Scientist: The target is a DUF4783 domain-containing protein from Ignavibacteriota.

Target sequence: MKKVLNKYFFVSLLLFLISYLNIYGEDNRESAQRTFAQIETAFTENKIETIVELIDNTTFISLSNGVVGYFSTDQTVNILKKFLEENKPVQFILSNKKTETRKPFATGSFVYINSGIRKQSKVFVSMYLSGENWIIAQITIN

Starting binder sequence: SLNEEARKILEKAMKELWEEDHDLAMAVLRQMIARAKDWSKENQKGFADMLEKVLEDEDDRAELMAMFDFVVN

This is the structural model for those sequences.
Amino acid sequence: MKKVLNKYFFVSLLLFLISYLNIYGEDNRESAQRTFAQIETAFTENKIETIVELIDNTTFISLSNGVVGYFSTDQTVNILKKFLEENKPVQFILSNKKTETRKPFATGSFVYINSGIRKQSKVFVSMYLSGENWIIAQITIN
Amino acid sequence: SLNEEARKILEKAMKELWEEDHDLAMAVLRQMIARAKDWSKENQKGFADMLEKVLEDEDDRAELMAMFDFVVN
């Protein structure tokens, strides 16, 4: 009877650990990858409204046009849309990513047209998990 | 010596702020890092050293050190 009880306890613990590891590791990493891809698309297509749920007053922005700081969600969306009107996107790619952390980050490039001239800037994007939702911690475009 | 004294004062102030309000400390550090490209190489190195001392959380340290490297290079 004790032998049978210990066996069931061990199996239950093992199943719990396996389930925990699968959910935790795969969910967060894949979710972060998808969220970075969502950000790439929003900037490339000038559709910042599609990532408004990723932006709040904790989002730090630093743009090559001199805008630096923390703003409200609506202000940040407007600032980014105006920036993309002046710097028309060709491609926004986050190529070098670290996603196995509570605070994923990525570096990449932004190719754009400014006053008829094709230019390129470096970009840095980071985010954090607030409950079940990703929030952009910062966007820096040099 | 002025730069060295200012760095020590900053380090102490940041450690105290970190203990009182983590989110505010992160915000202050991000704003300083955003302006770090214009600093002297000596001040950039001193600031990087301070970041490693102040940032005890491995994830915060990885994020802000990566941001710093991105901004200054």

Colleague: All structures and binding changes here are computed predictions, not laboratory measurements.

Scientist: The first candidate combines D57Q, in a binder loop, with F70D, in helix 4. The starting binder has no reliable placement, so neither residue has known partners. What is the predicted consequence for target engagement?

Colleague: Probably weaker engagement, so the starting design remains the current lead. The placement is still uncertain, leaving no contacts to explain the drop.

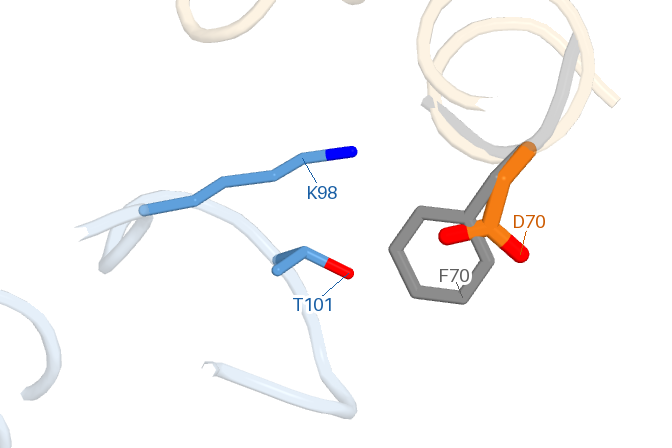
Binder substitution F70D near target K98 and T101, with the old binder overlaid on the new pose: old side chain gray, new one orange, target residues blue. Each close-up shows one of several predicted models, with close polar atoms joined by dashes; the text counts only contacts that most of the models share.

Scientist: How would you describe the impact on binding of F70Y alone, which adds a hydroxyl to that unplaced ring?

Colleague: Negative, most likely, and it is not kept. Tyrosine preserves the aromatic ring, but without a trustworthy pose the reason is unclear.

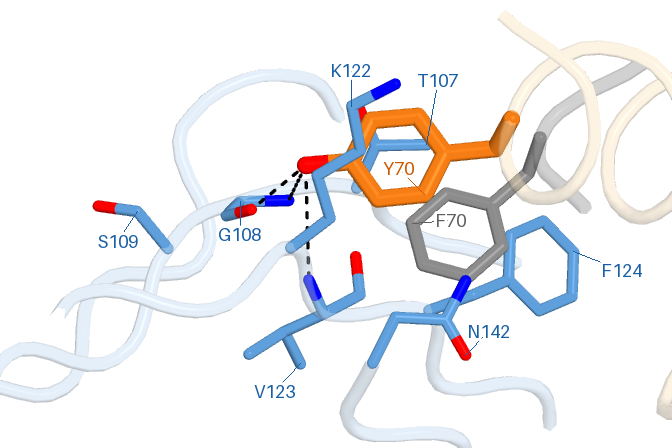
Binder F70Y with target K122, V123 and F124.

Scientist: Q31I in helix 2 and A66M in helix 4, also without known partners: good idea or bad idea?

Colleague: Bad idea; predicted binding drops. Both add hydrophobic surface, yet the binder still finds no definite position. The current lead stays.

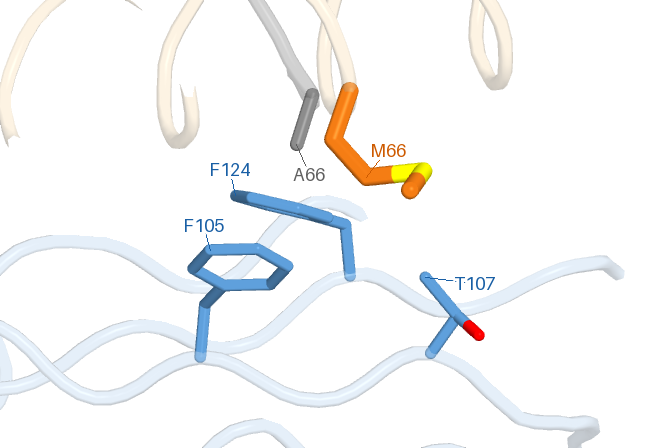
Binder A66M with target F105, T107 and F124.

Scientist: F70S trades the same ring for a small polar side chain. What should happen to engagement?

Colleague: It probably weakens, so F70 stays. The pose is again unreliable, though charged, aromatic and small polar replacements have now all fared worse.

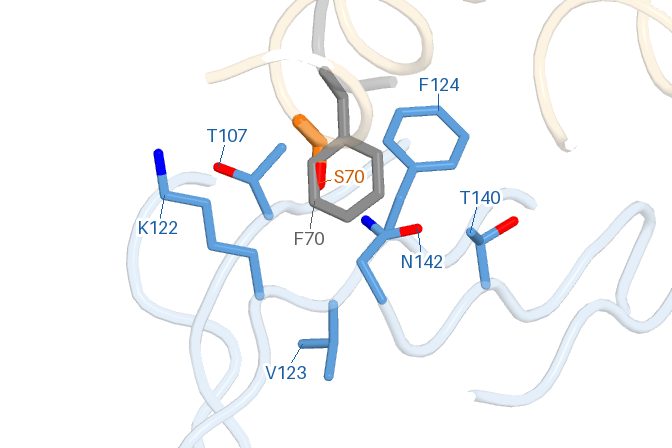
Binder F70S with target K122, F124 and T140.

Scientist: Take A27M in helix 2 with N43D in helix 3, neither with established contacts. How would you describe their impact?

Colleague: Positive, most likely, and this becomes the current lead. A credible pose appears, with binder M27 lying against target Y70 and making a backbone hydrogen bond to it. D43 has no lasting contact. Methionine may suit that aromatic surface, but the two substitutions share the credit.

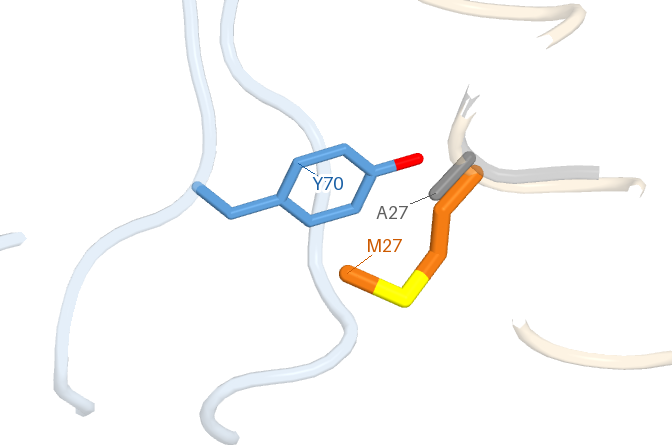
Binder A27M with target Y70.

Scientist: In that pose, binder F70 nestles among target K122, V123, F124, T140 and N142, with a backbone hydrogen bond to K122. Is F70K a good idea or a bad one?

Colleague: Bad; predicted binding drops sharply, and F70 stays. The pose becomes uncertain again. Lysine presumably cannot replace a flat, nonpolar ring on this patch, and it brings a positive charge near target K122.

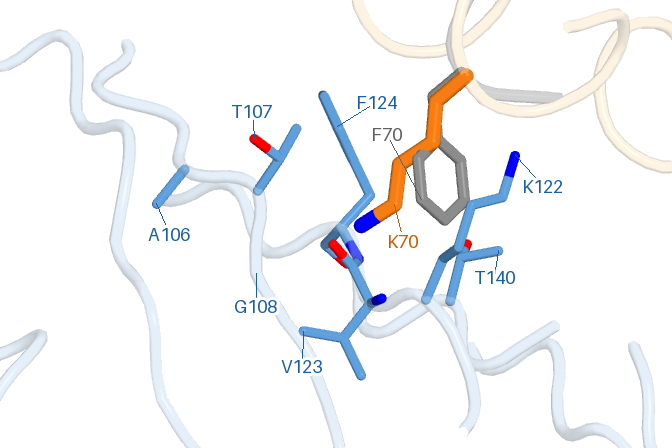
Binder F70K, overlaid on the earlier design's pose, with target K122, V123 and F124.

Scientist: In helix 4, D59 forms a salt bridge with target R102 and hydrogen bonds to its backbone and to T101. Binder E63 hydrogen bonds to target S126. What do you predict for D59R with E63Q?

Colleague: Probably weaker engagement, so neither is kept. The binder loses its clear placement. Removing acids beside a basic target loop, and setting arginine against R102, plausibly spoils the charge match, though the two effects cannot be separated.

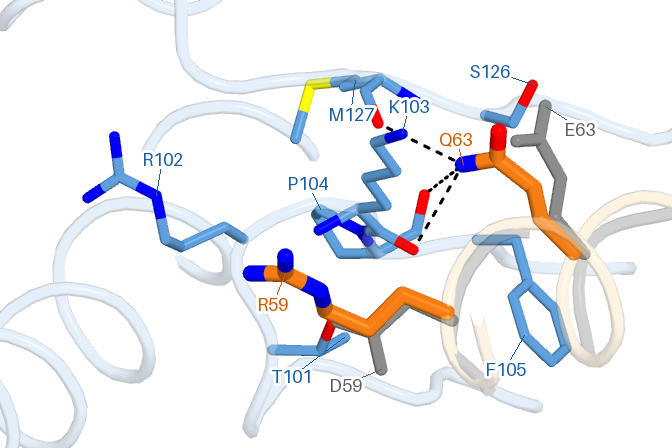
Binder D59R and E63Q with target T101, R102, K103 and S126.

Scientist: Also in helix 4, M67 touches target F60, F124 and Q138. What impact does M67Y have on binding?

Colleague: Strongly positive, most likely, making this the current lead. Y67 rests against target F124, Q138 and T140. Binder R30 gains a hydrogen bond to Q138 and E63 reaches target F105, while A66 leaves F124. A broad, rigid ring with a polar tip probably suits this mixed aromatic and polar surface better than flexible methionine.

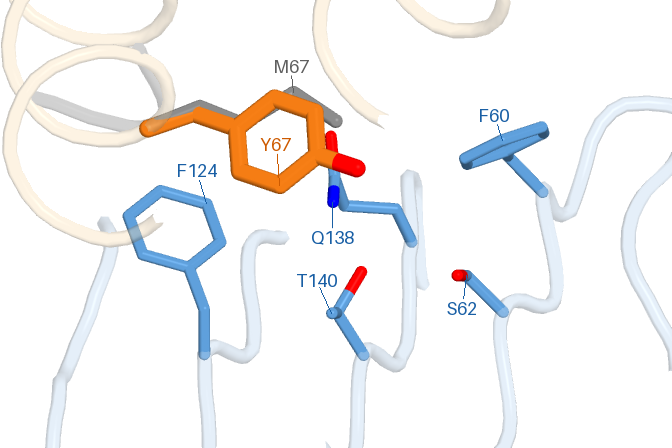
Binder M67Y with target F124, Q138 and T140.

Scientist: Binder E63 now lies against target F105 and hydrogen bonds to S126. E63W: good idea or bad?

Colleague: Bad; predicted binding falls steeply, so E63 stays. Tryptophan touches target K103, F105, S126, Y128 and A137 and hydrogen bonds to the backbone of K103 and P104. But the S126 hydrogen bond goes, and binder Q31, A34 and D60 lose contact with target Y70, F60 and K103, respectively. The bulky ring may gain local contacts by shifting the rest of the interface.

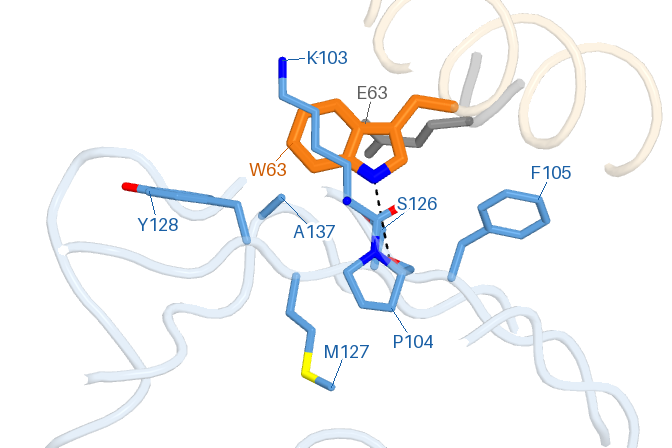
Binder E63W with target K103, F105, S126 and Y128.

Scientist: R30, in helix 2, touches target F60 and hydrogen bonds to Q138. Predict the consequence of R30Y together with E63D, which shortens the acid beside target F105 and S126.

Colleague: Probably weaker engagement; the current lead stands. Y30 contacts target F60, Y70 and Q138 but lacks the hydrogen bond. D63 forms a salt bridge with target K103 and gives up F105 and S126. Either loss could matter, and glutamate's reach may count alongside its charge.

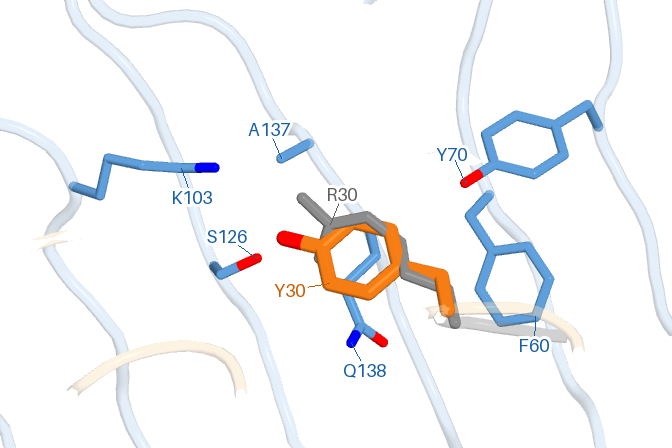
Binder R30Y with target F60, Y70 and Q138.

Scientist: W18 in helix 1 and L24 in helix 2 have no persistent target contacts. How would you describe the impact of W18Q with L24G?

Colleague: Positive, most likely, and both enter the current lead. Neither new residue holds a target contact either, so the contacts do not explain the gain. An effect on the binder's own shape is conceivable.

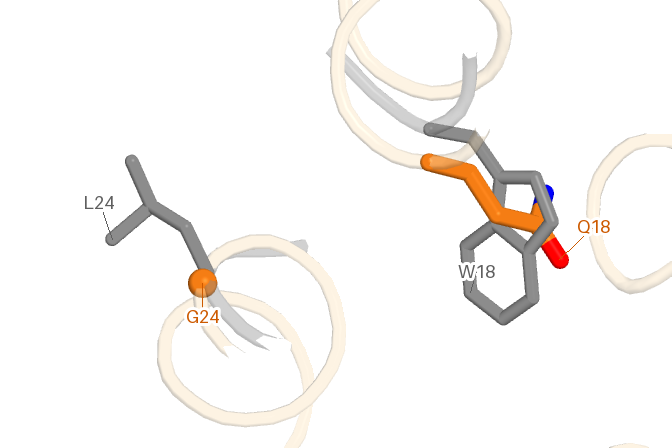
Binder W18Q and L24G, with no target residue close enough to show.

Scientist: Binder Y67 covers target F124, Q138 and T140, while F70 occupies the patch around target K122 and F124. Are Y67M and F70R a good idea?

Colleague: No, predicted binding drops heavily, and both rings stay. M67 loses target T140. R70 finds T107 and hydrogen bonds to the backbone of G108 and V123, but leaves T140 and N142. Binder R30 also loses its hydrogen bond to target Q138. Since methionine at 67 and a positive charge at 70 each fared poorly before, both probably contribute.

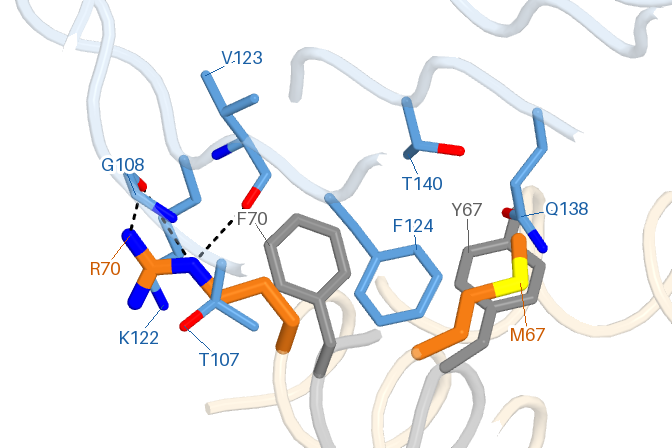
Binder Y67M and F70R with target T107, K122, F124 and Q138.

Scientist: Q31, in helix 2, sits against target F60 and Y70. What is the expected consequence of Q31L?

Colleague: Probably no real change in engagement, so Q31 stays. Leucine touches the same rings. Binder R30 picks up target Y70 and Y67 picks up F60, while A34 loses F60. Either side chain seems able to cover this spot.

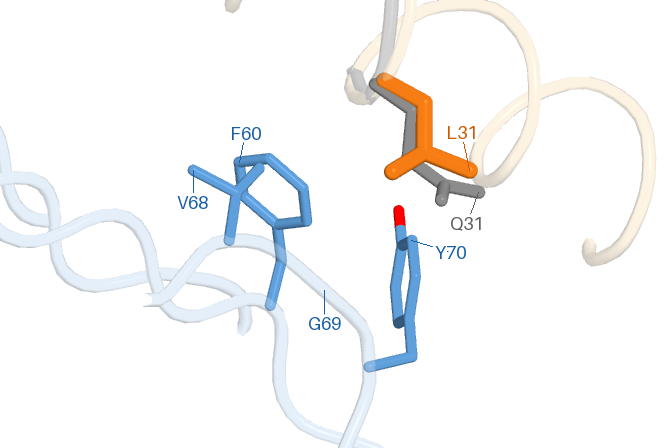
Binder Q31L with target F60 and Y70.

Scientist: E4, early in helix 1, has no regular partner on the target. What impact does E4P have?

Colleague: Negligible, most likely, and it is not adopted. P4 stays clear of the target too. Proline is often tolerated in a helix's first turn, which may explain the indifference.

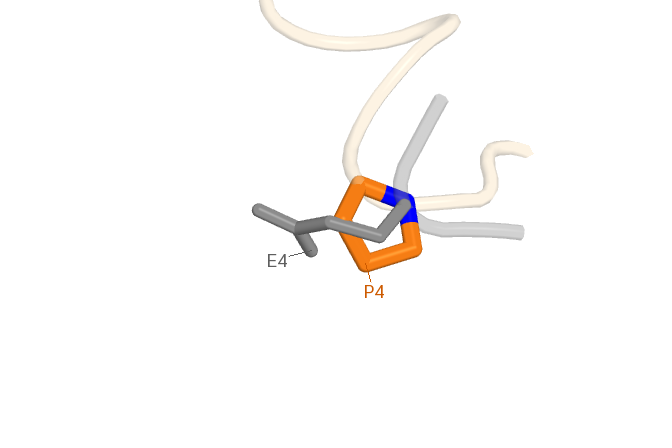
Binder E4P, with no target residue close enough to show.

Scientist: What about E5I, at another helix 1 position without stable contacts, paired with Q31L beside target F60 and Y70? Good idea or bad?

Colleague: Neither, really. Predicted binding holds steady, as does the current lead. I5 finds no partner, and the contacts shift just as with Q31L alone, so position 5 appears to matter little.

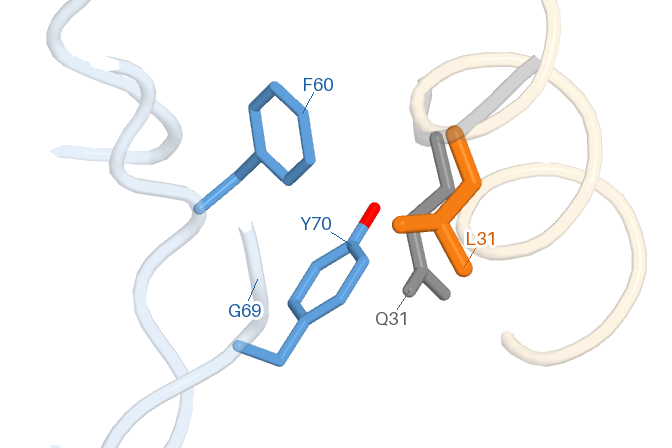
Binder Q31L with target F60, G69 and Y70.

Scientist: M26, in helix 2, only grazes target Y70 and K103. Predict the consequence of M26I together with the outlying E4P.

Colleague: Probably unchanged engagement, and neither is kept. I26 just brushes target Y70, P4 remains away from the target, and neighboring contacts shuffle. Position 26 seems too peripheral for this swap to register.

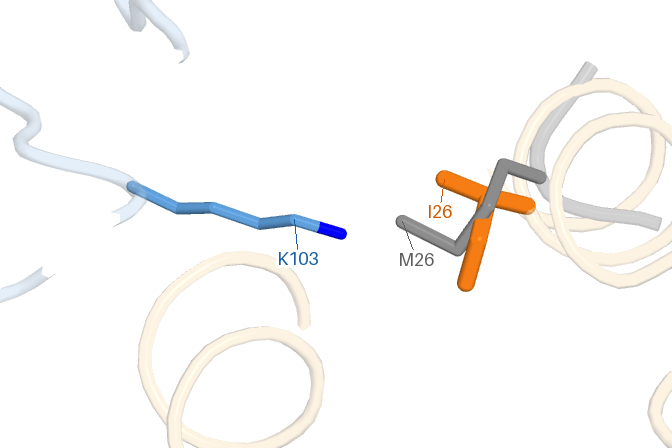
Binder M26I with target K103.

Scientist: Binder M27 leans on target Y70, and Y67 on target F124, Q138 and T140. How would you describe the impact of M27A with Y67D?

Colleague: Strongly negative, most likely, so the current lead holds. A27 still touches target Y70. D67 keeps F124 and hydrogen bonds to Q138, but loses T140, while binder Q31 and E63 lose target Y70 and F105, respectively. A short acid is probably a poor substitute for the ring, although M27A may contribute too.

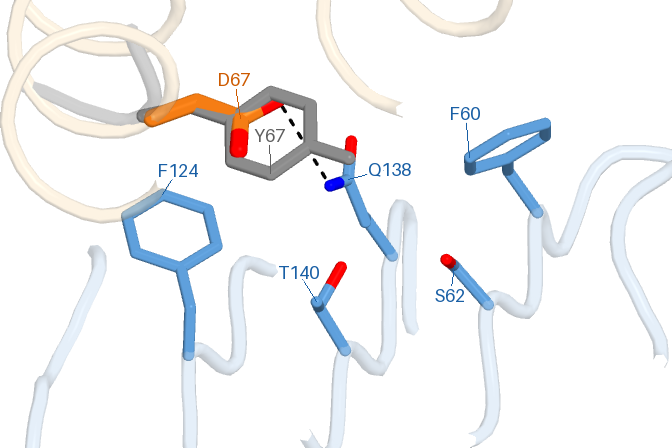
Binder Y67D with target F124, Q138 and T140.

Scientist: Which design comes out best overall?

Colleague: The one carrying W18Q, L24G, A27M, N43D and M67Y. It has a confidently modelled interface and is predicted to bind far better than the start.

Final binder sequence: SLNEEARKILEKAMKELQEEDHDGAMMVLRQMIARAKDWSKEDQKGFADMLEKVLEDEDDRAELMAYFDFVVN

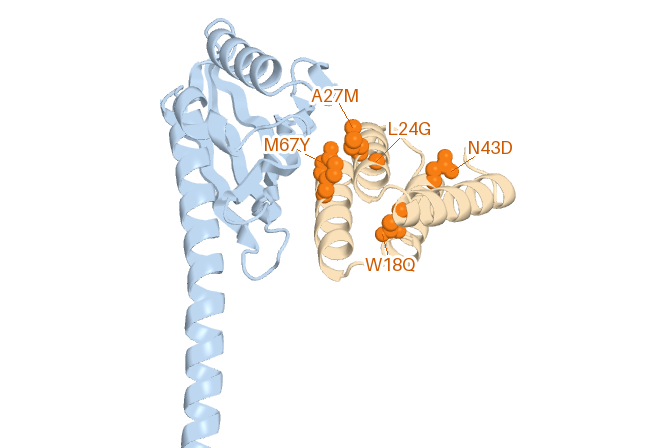
The final complex, with the target pale blue, the binder pale orange and side chains that differ from the start as orange spheres.

Scientist: So what does this target want from a binder?

Colleague: The predictions favor aromatic side chains on helix 4, laid across the target's strands: tyrosine at 67 against F124, Q138 and T140, and phenylalanine at 70 among K122, V123, F124, T140 and N142. They also favor acids facing the target's basic loop, with binder D57 and D59 pairing with R102, and D60 with K103. Glutamate at 63 reaches target F105 and hydrogen bonds to S126, while binder A66 also meets F105.

On helix 2, binder M27, R30, Q31 and A34 cover target F60 and Y70, with R30 hydrogen bonding to Q138. Leucine serves about as well at 31, and positions 4, 5 and 26 tolerate the substitutions tried. The predictions argue against replacing either ring, especially with a charged side chain, and against tryptophan at 63. On evidence from paired substitutions only, they also discourage reversing the charge at 59, neutralizing or shortening E63, and giving up arginine at 30.